Q: Which surface of the target does this binder cover? The target is a PTS sugar transporter from Streptomyces, and the design is a 94-residue minibinder.

Target sequence: MPDPEENAPDIDGIIKGLGGPENVQDSSTHNHDLLVVVRDVSLVDEGALKAAGAAKVSRHSETSSFKIAIGPDVDAVVWAIES

Starting binder: SVYRRFRDAGLLIDVRIYRRGNGFTVRMRVRQGNTSYFLNVFPRYKASAFKIAARRFLRKKRRYFSERQLRVLRRVLKEALRDLKRLIREALRQ

The predicted pose of the binder on its target:
């Protein structure tokens, strides 16, 4: 049976977990991962991201950059952030 | 609507221009290997709003592209601007 984690992410939940669209300074994708640079790291709620469908949340060292495993619909998240 | 695809300098670029409600939307996806960068602009009937957003996109992303790739992106965005202006003229002629 397909893994339920392959379903579409909760896009609004992902954006809220990132601290809102104004907290996202830059976004892109790598494979099925969302790559973001945020303004205020303290606004990033990793629990909320996972609840919204992120399989894994990784912070690059001690920077403001995150890699968020979303899945095949990751482009839809970027389109929503960049709108 | 307009759909264009470009393959040049190691980039795969998709551009879409389509009607949404009371204006036009321009979407561009730039794929560089396994990484993609995105531009999503709703200039309505103002081509200048797209031009401003395109310049901002290039400024924000220039560190990720070689000079050859930046030349390709500038050409693609200039063509998208021309297509957008044409579509606006056609829509306003109605």
């Amino acid at each position: 049976m397909p893994d339920p984690e392959e379903n579409a992410p909760d896009i609004d939940g992902i954006i809220k977990g990132l601290g809102g669209p104004e907290n996202v300074q830059d976004s892109s994708t790598h494979n099925h991962d969302l790559l973001v640079v945020v303004r205020d790291v303290s606004l990033v709620d990793e629990g909320a991201l996972k609840a919204a469908g992120a399989a894994k949340v990784s912070r690059h060292s001690e920077t403001s950059s995150f890699k968020i495993a979303i899945g095949p619909d990751v482009d839809a998240v970027v389109w929503a952030i960049e709108s | 609507s307009v759909y264009r695809r470009f393959r040049d300098a190691g980039l795969l670029i998709d551009v879409r221009i389509y009607r949404r409600g009371n204006g036009f939307t321009v979407r561009m996806r730039v794929r560089q290997g396994n990484t993609s960068y995105f531009l999503n602009v709703f200039p309505r009937y103002k081509a200048s709003a797209f031009k401003i957003a395109a310049r901002r996109f290039l400024r924000k992303k220039r560190r990720y592209f070689s000079e050859r790739q930046l030349r390709v992106l500038r050409r693609v965005l200039k063509e998208a601007l021309r297509d957008l202006k044409r579509l606006i003229r056609e829509a306003l002629r109605q």

A: It covers the edge of a strand, the adjoining loop and a neighbouring helix. All structures here are computed, and every effect on binding is a judgement drawn from a model's rating of the interface, not a measurement.

The binder's fourth strand runs along the target's strand, with backbone hydrogen bonds from binder S36 to target T29 and from N34, in the preceding binder loop, to target N31. Binder R27, R29, F38 and N40 gather around W79 on the target's helix. From the binder's first helix, K60 and K61 reach the target's Q25 to S27 stretch.

Q: Call the best design so far the template, beginning with this one. What does the binder mutation R29->F do?

A: It is predicted to impair binding severely. R29, on the binder's third strand, forms a salt bridge with target D75 and lies against target W79. Phenylalanine could in principle stack on a tryptophan, but it cannot pair with a carboxylate, so the lost charge is a plausible cause. The mutant has no reliable placement on the target.

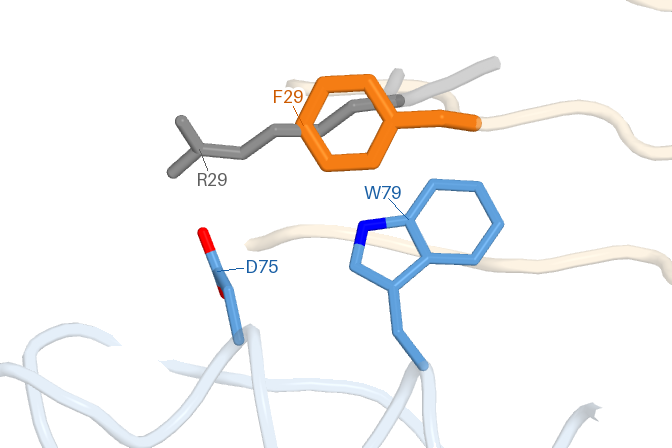
R29->F beside target D75 and W79, with the old side chain in gray, the new one in orange and target residues in blue. In every panel, a dashed line is a polar contact in that particular model; the discussion ignores those that don't recur across predictions.

Q: How does R27->L + F38->Y fare?

A: It comes out behind in the prediction. In the template, R27 on the third strand rests on target W79, while F38 sits between the target's strand and helix, touching T29, D75, V78 and W79. Leucine shortens one side chain and removes its charge, and tyrosine adds a hydroxyl to the other. The new contacts are uncertain, and neither mutation can be blamed alone.

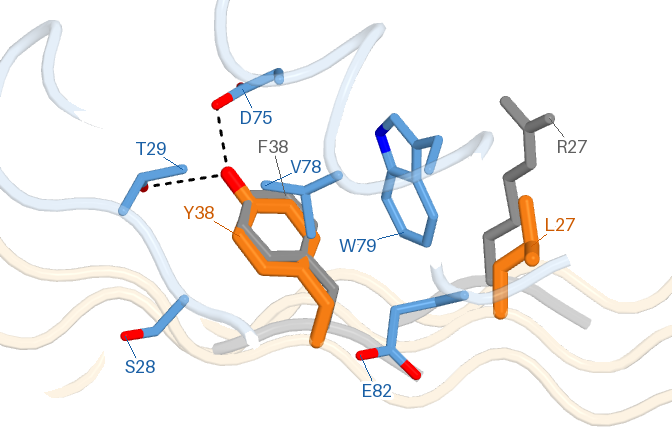
R27->L + F38->Y with target S28, T29, D75, V78, W79 and E82.

Q: And R27->N + K61->V?

A: That is a large predicted loss. Template K61 makes a salt bridge with target D26 and a hydrogen bond to the backbone of target S27, and a valine side chain can do neither. Asparagine also offers target W79 less surface than arginine does. Either change could explain why the mutant finds no dependable binding position.

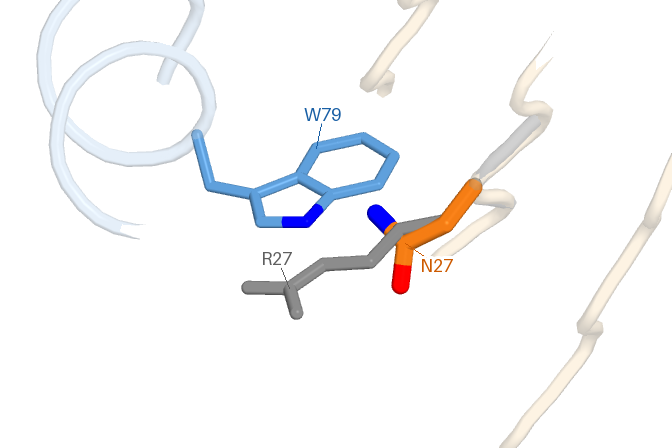
R27->N near target W79, with the mutant laid onto the template's pose.

Q: What about F38->V by itself?

A: The mutant is expected to be a much weaker binder, and its docking is unresolved. Valine is still hydrophobic, but it is probably too short to span from target T29 to V78 and W79 as the ring does.

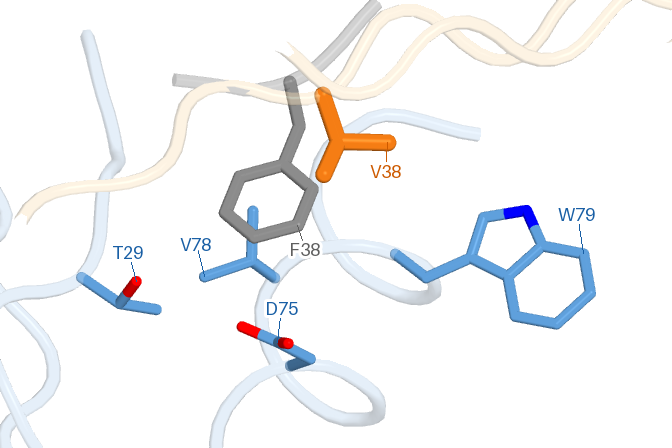
F38->V among target T29, D75, V78 and W79.

Q: What happens with R27->D + S36->V + F38->E?

A: It falls far behind in the prediction, with no trustworthy new contacts to read. Side chains that lay against target W79 become acidic, close to the target's own D75 and E82, so repulsion and lost packing are both plausible. Binder S36 bonds to target T29 through its backbone, which valine could also do, but the three effects cannot be separated.

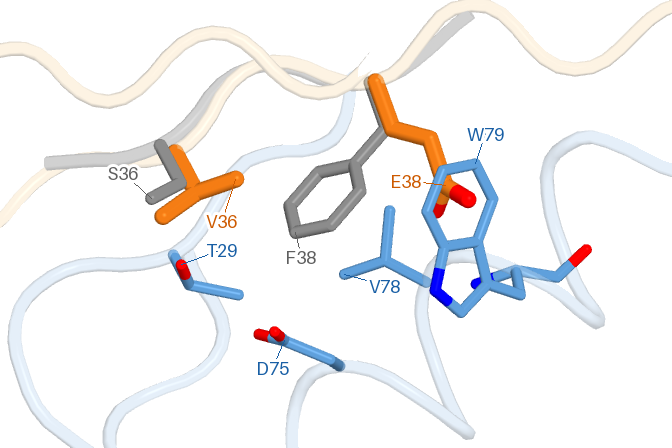
S36->V + F38->E overlaid on the template's pose, with target T29, D75, V78 and W79.

Q: How about S36->T + N40->R + Y64->F?

A: This combination is predicted to impair binding. Binder T36 keeps the backbone bond to target T29. Binder N40 touches target W79 and E82 and bonds to the W79 backbone, whereas the longer arginine shifts to E82 and S83, bonding to the E82 backbone. In the binder's first helix, position 64 loses its faint contact with target D26. Leaving W79 may be the cost, though that change is not isolated.

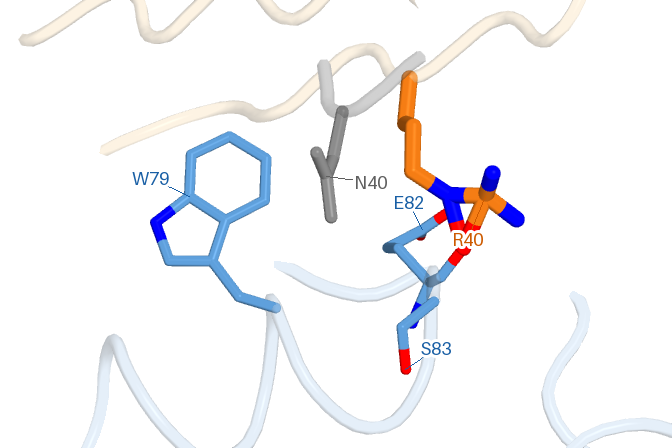
N40->R alongside target W79, E82 and S83.

Q: Where does M28->Y + N34->S land?

A: Behind the template in the prediction. Binder S34 retains the backbone bond to target N31, hydrogen bonds to it further and leans on target H30. Binder position 28 only grazes target W79, whether as methionine or tyrosine. These contacts do not explain the loss.

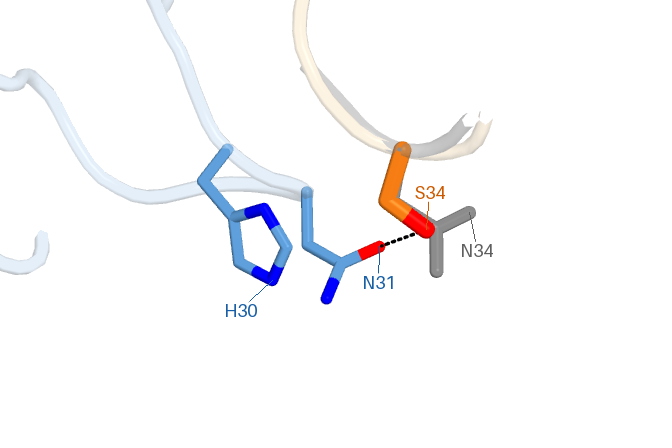
N34->S next to target H30 and N31.

Q: What is the call on S36->E + N40->R?

A: A large predicted loss, with no well-defined complex. Glutamate brings negative charge toward an acidic target, at the position that pairs with target T29, and arginine replaces the asparagine that bonds to target W79. Both mutants carrying N40->R trail the template, which casts suspicion on it without settling the matter.

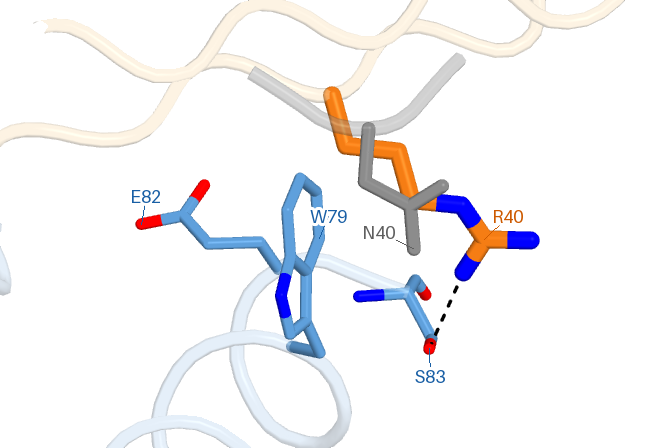
N40->R with target W79, E82 and S83.

Q: And S36->T + L39->I?

A: This one comes out ahead in the prediction and becomes the template. The contacts at these positions hardly change: T36 keeps the backbone bond to target T29, and I39, like the leucine, just brushes target W79. Both new residues are beta-branched, a shape that favors strands, so they may steady the binder's fourth strand. Their separate contributions are unknown.

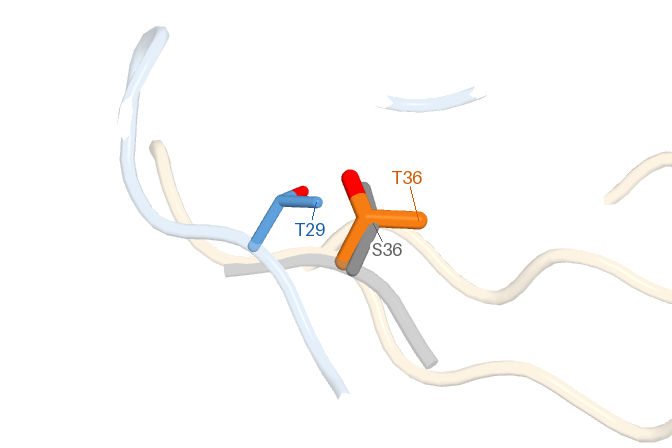
S36->T opposite target T29.

Q: On that template, what does F38->E do alone?

A: It is predicted to impair binding greatly. The template's ring contacts target S28, T29, D75, V78 and W79. Glutamate would put a negative charge in this partly nonpolar site, right beside D75, which may be why the mutant cannot be placed with confidence.

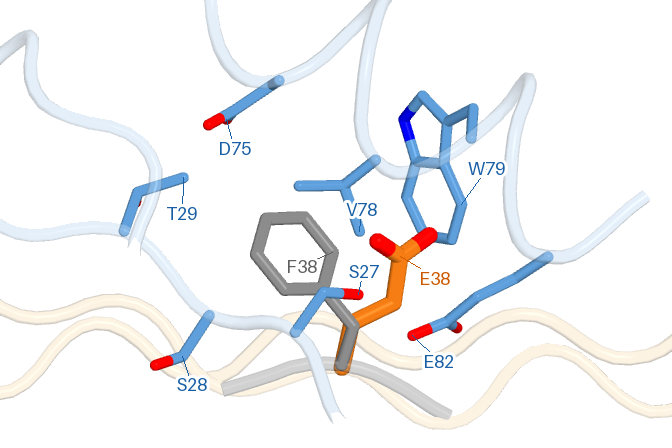
F38->E laid onto the template's pose, with target residues including T29, D75, V78 and W79.

Q: What about F38->M?

A: Again, a much weaker binder is expected, and its position on the target is uncertain. Methionine is nonpolar and fairly large, but flexible. Together with the valine result, this suggests that the site between target T29 and W79 needs a flat, rigid ring as well as hydrophobic surface.

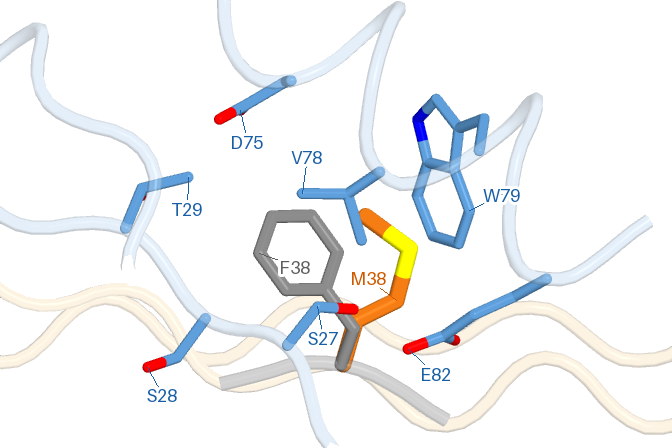
F38->M superimposed on the template's pose, near target S28, T29, D75, V78 and W79.

Q: How does T35->Y turn out?

A: It is a predicted gain, and Y35 joins T36 and I39 in the template. At the start of the binder's fourth strand, threonine hydrogen bonds to target H30. Tyrosine gives up that bond and lies against both H30 and L35 of the target. The gain belongs to this single mutation, probably because covering that patch is worth more than a polar bond that water can replace.

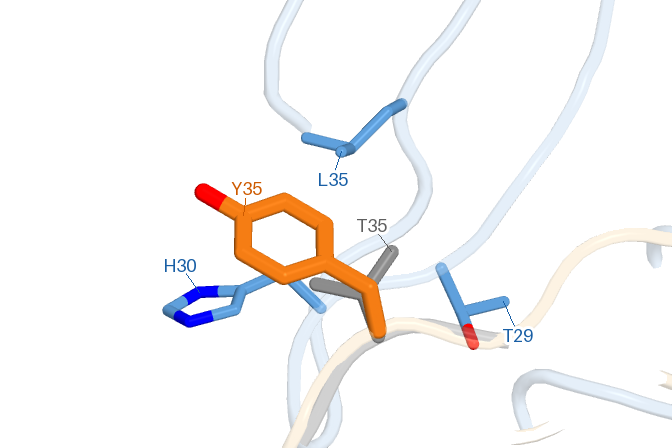
T35->Y with target T29, H30 and L35.

Q: What comes of F38->Y + I39->V + P43->L?

A: The set is predicted to improve binding, and all three mutations pass into the template. Y38 preserves the ring's contacts with target S28, T29, D75, V78 and W79 and adds hydrogen bonds to T29 and D75. Binder position 39 still only skims target W79 and E82. Position 43 has no lasting target contact before or after, although replacing proline could regularize the strand.

The new hydrogen bonds are an attractive explanation, but no mutant isolates them. F38->Y also appears in the earlier predicted loss with R27->L, so the accompanying residues seem to matter.

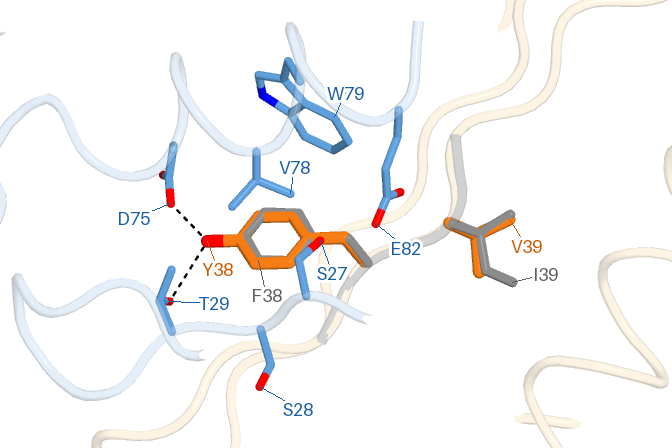
F38->Y + I39->V with target residues including S28, T29, D75, V78, W79 and E82.

Q: And V39->I + K61->R + A80->V?

A: The prediction is about level, so the template stays as it is. Arginine maintains lysine's salt bridge with target D26, suggesting that either positive side chain can serve. Binder position 39 remains at the fringe of target W79, and position 80, in the binder's second helix, has no consistent target contact with either residue.

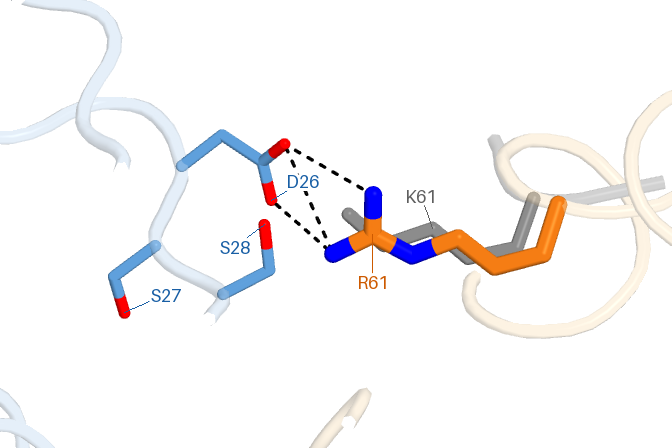
K61->R beside target D26, S27 and S28.

Q: What does Y38->S do?

A: It comes out far behind in the prediction, with no clear bound arrangement. Serine keeps a hydroxyl but lacks the ring that lies against target V78 and W79. It is probably also too short to reproduce tyrosine's hydrogen bonds to target T29 and D75.

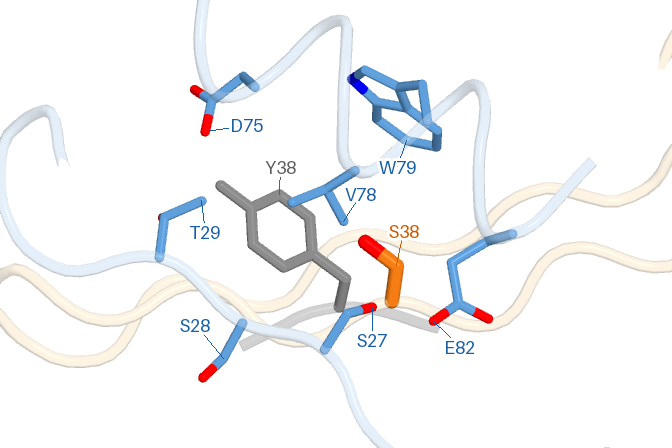
Y38->S amid target residues including T29, D75, V78 and W79.

Q: How does R16->F + R27->Q + R29->D compare?

A: It is expected to be a far weaker binder, and its contacts cannot be read reliably. R16, on the binder's second strand, has no regular contact with the target, but R27 and R29 both rest on target W79. Aspartate at 29 would also turn the salt bridge with target D75 into a meeting of like charges. That fits the result for R29->F, though the other mutations may contribute.

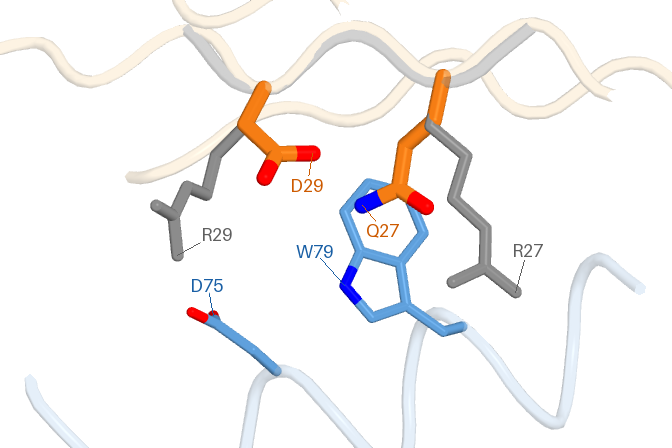
R27->Q + R29->D laid onto the template's pose, with target D75 and W79.

Q: Which design is best overall?

A: The one carrying T35->Y + S36->T + F38->Y + L39->V + P43->L relative to the start. It is predicted to bind far better than the starting design, and its interface is modelled with confidence.

Final binder: SVYRRFRDAGLLIDVRIYRRGNGFTVRMRVRQGNYTYYVNVFLRYKASAFKIAARRFLRKKRRYFSERQLRVLRRVLKEALRDLKRLIREALRQ

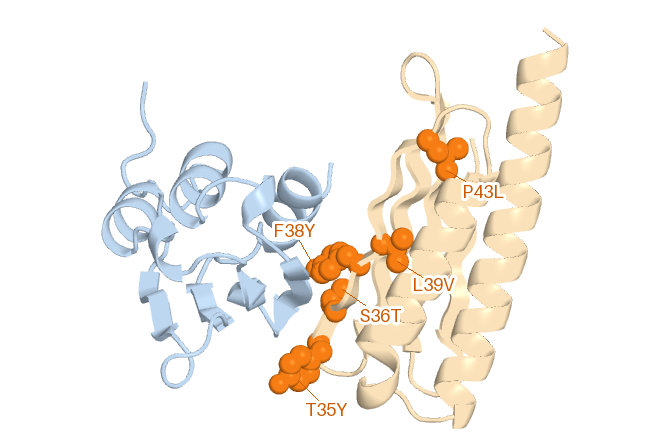
The whole final complex, with the target in pale blue, the binder in pale orange and side chains that differ from the start as orange spheres.

Q: So what does this target want from a binder?

A: The predictions favor a binder that pairs with the target's strand edge, using the backbone of positions 34 and 36 to bond to target N31 and T29. Strand-forming residues at 36 and 39 may support that pairing. Position 38 needs an aromatic ring between the target's strand and helix, and the best design uses tyrosine, which also bonds to target T29 and D75. Another tyrosine, at binder position 35, is favored over threonine and covers target H30 and L35.

Around those rings, the favored design keeps R29 paired with target D75, holds R27, R29 and N40 against target W79, bonds K60 to the target's Q25 backbone, and offers target D26 a positive side chain at 61. The predictions argue most clearly against small, flexible or acidic residues at 38 and against losing the arginine at 29. They also discourage replacing R27 or N40 and adding acidic residues facing this acidic surface, though that evidence comes mostly from combined mutations.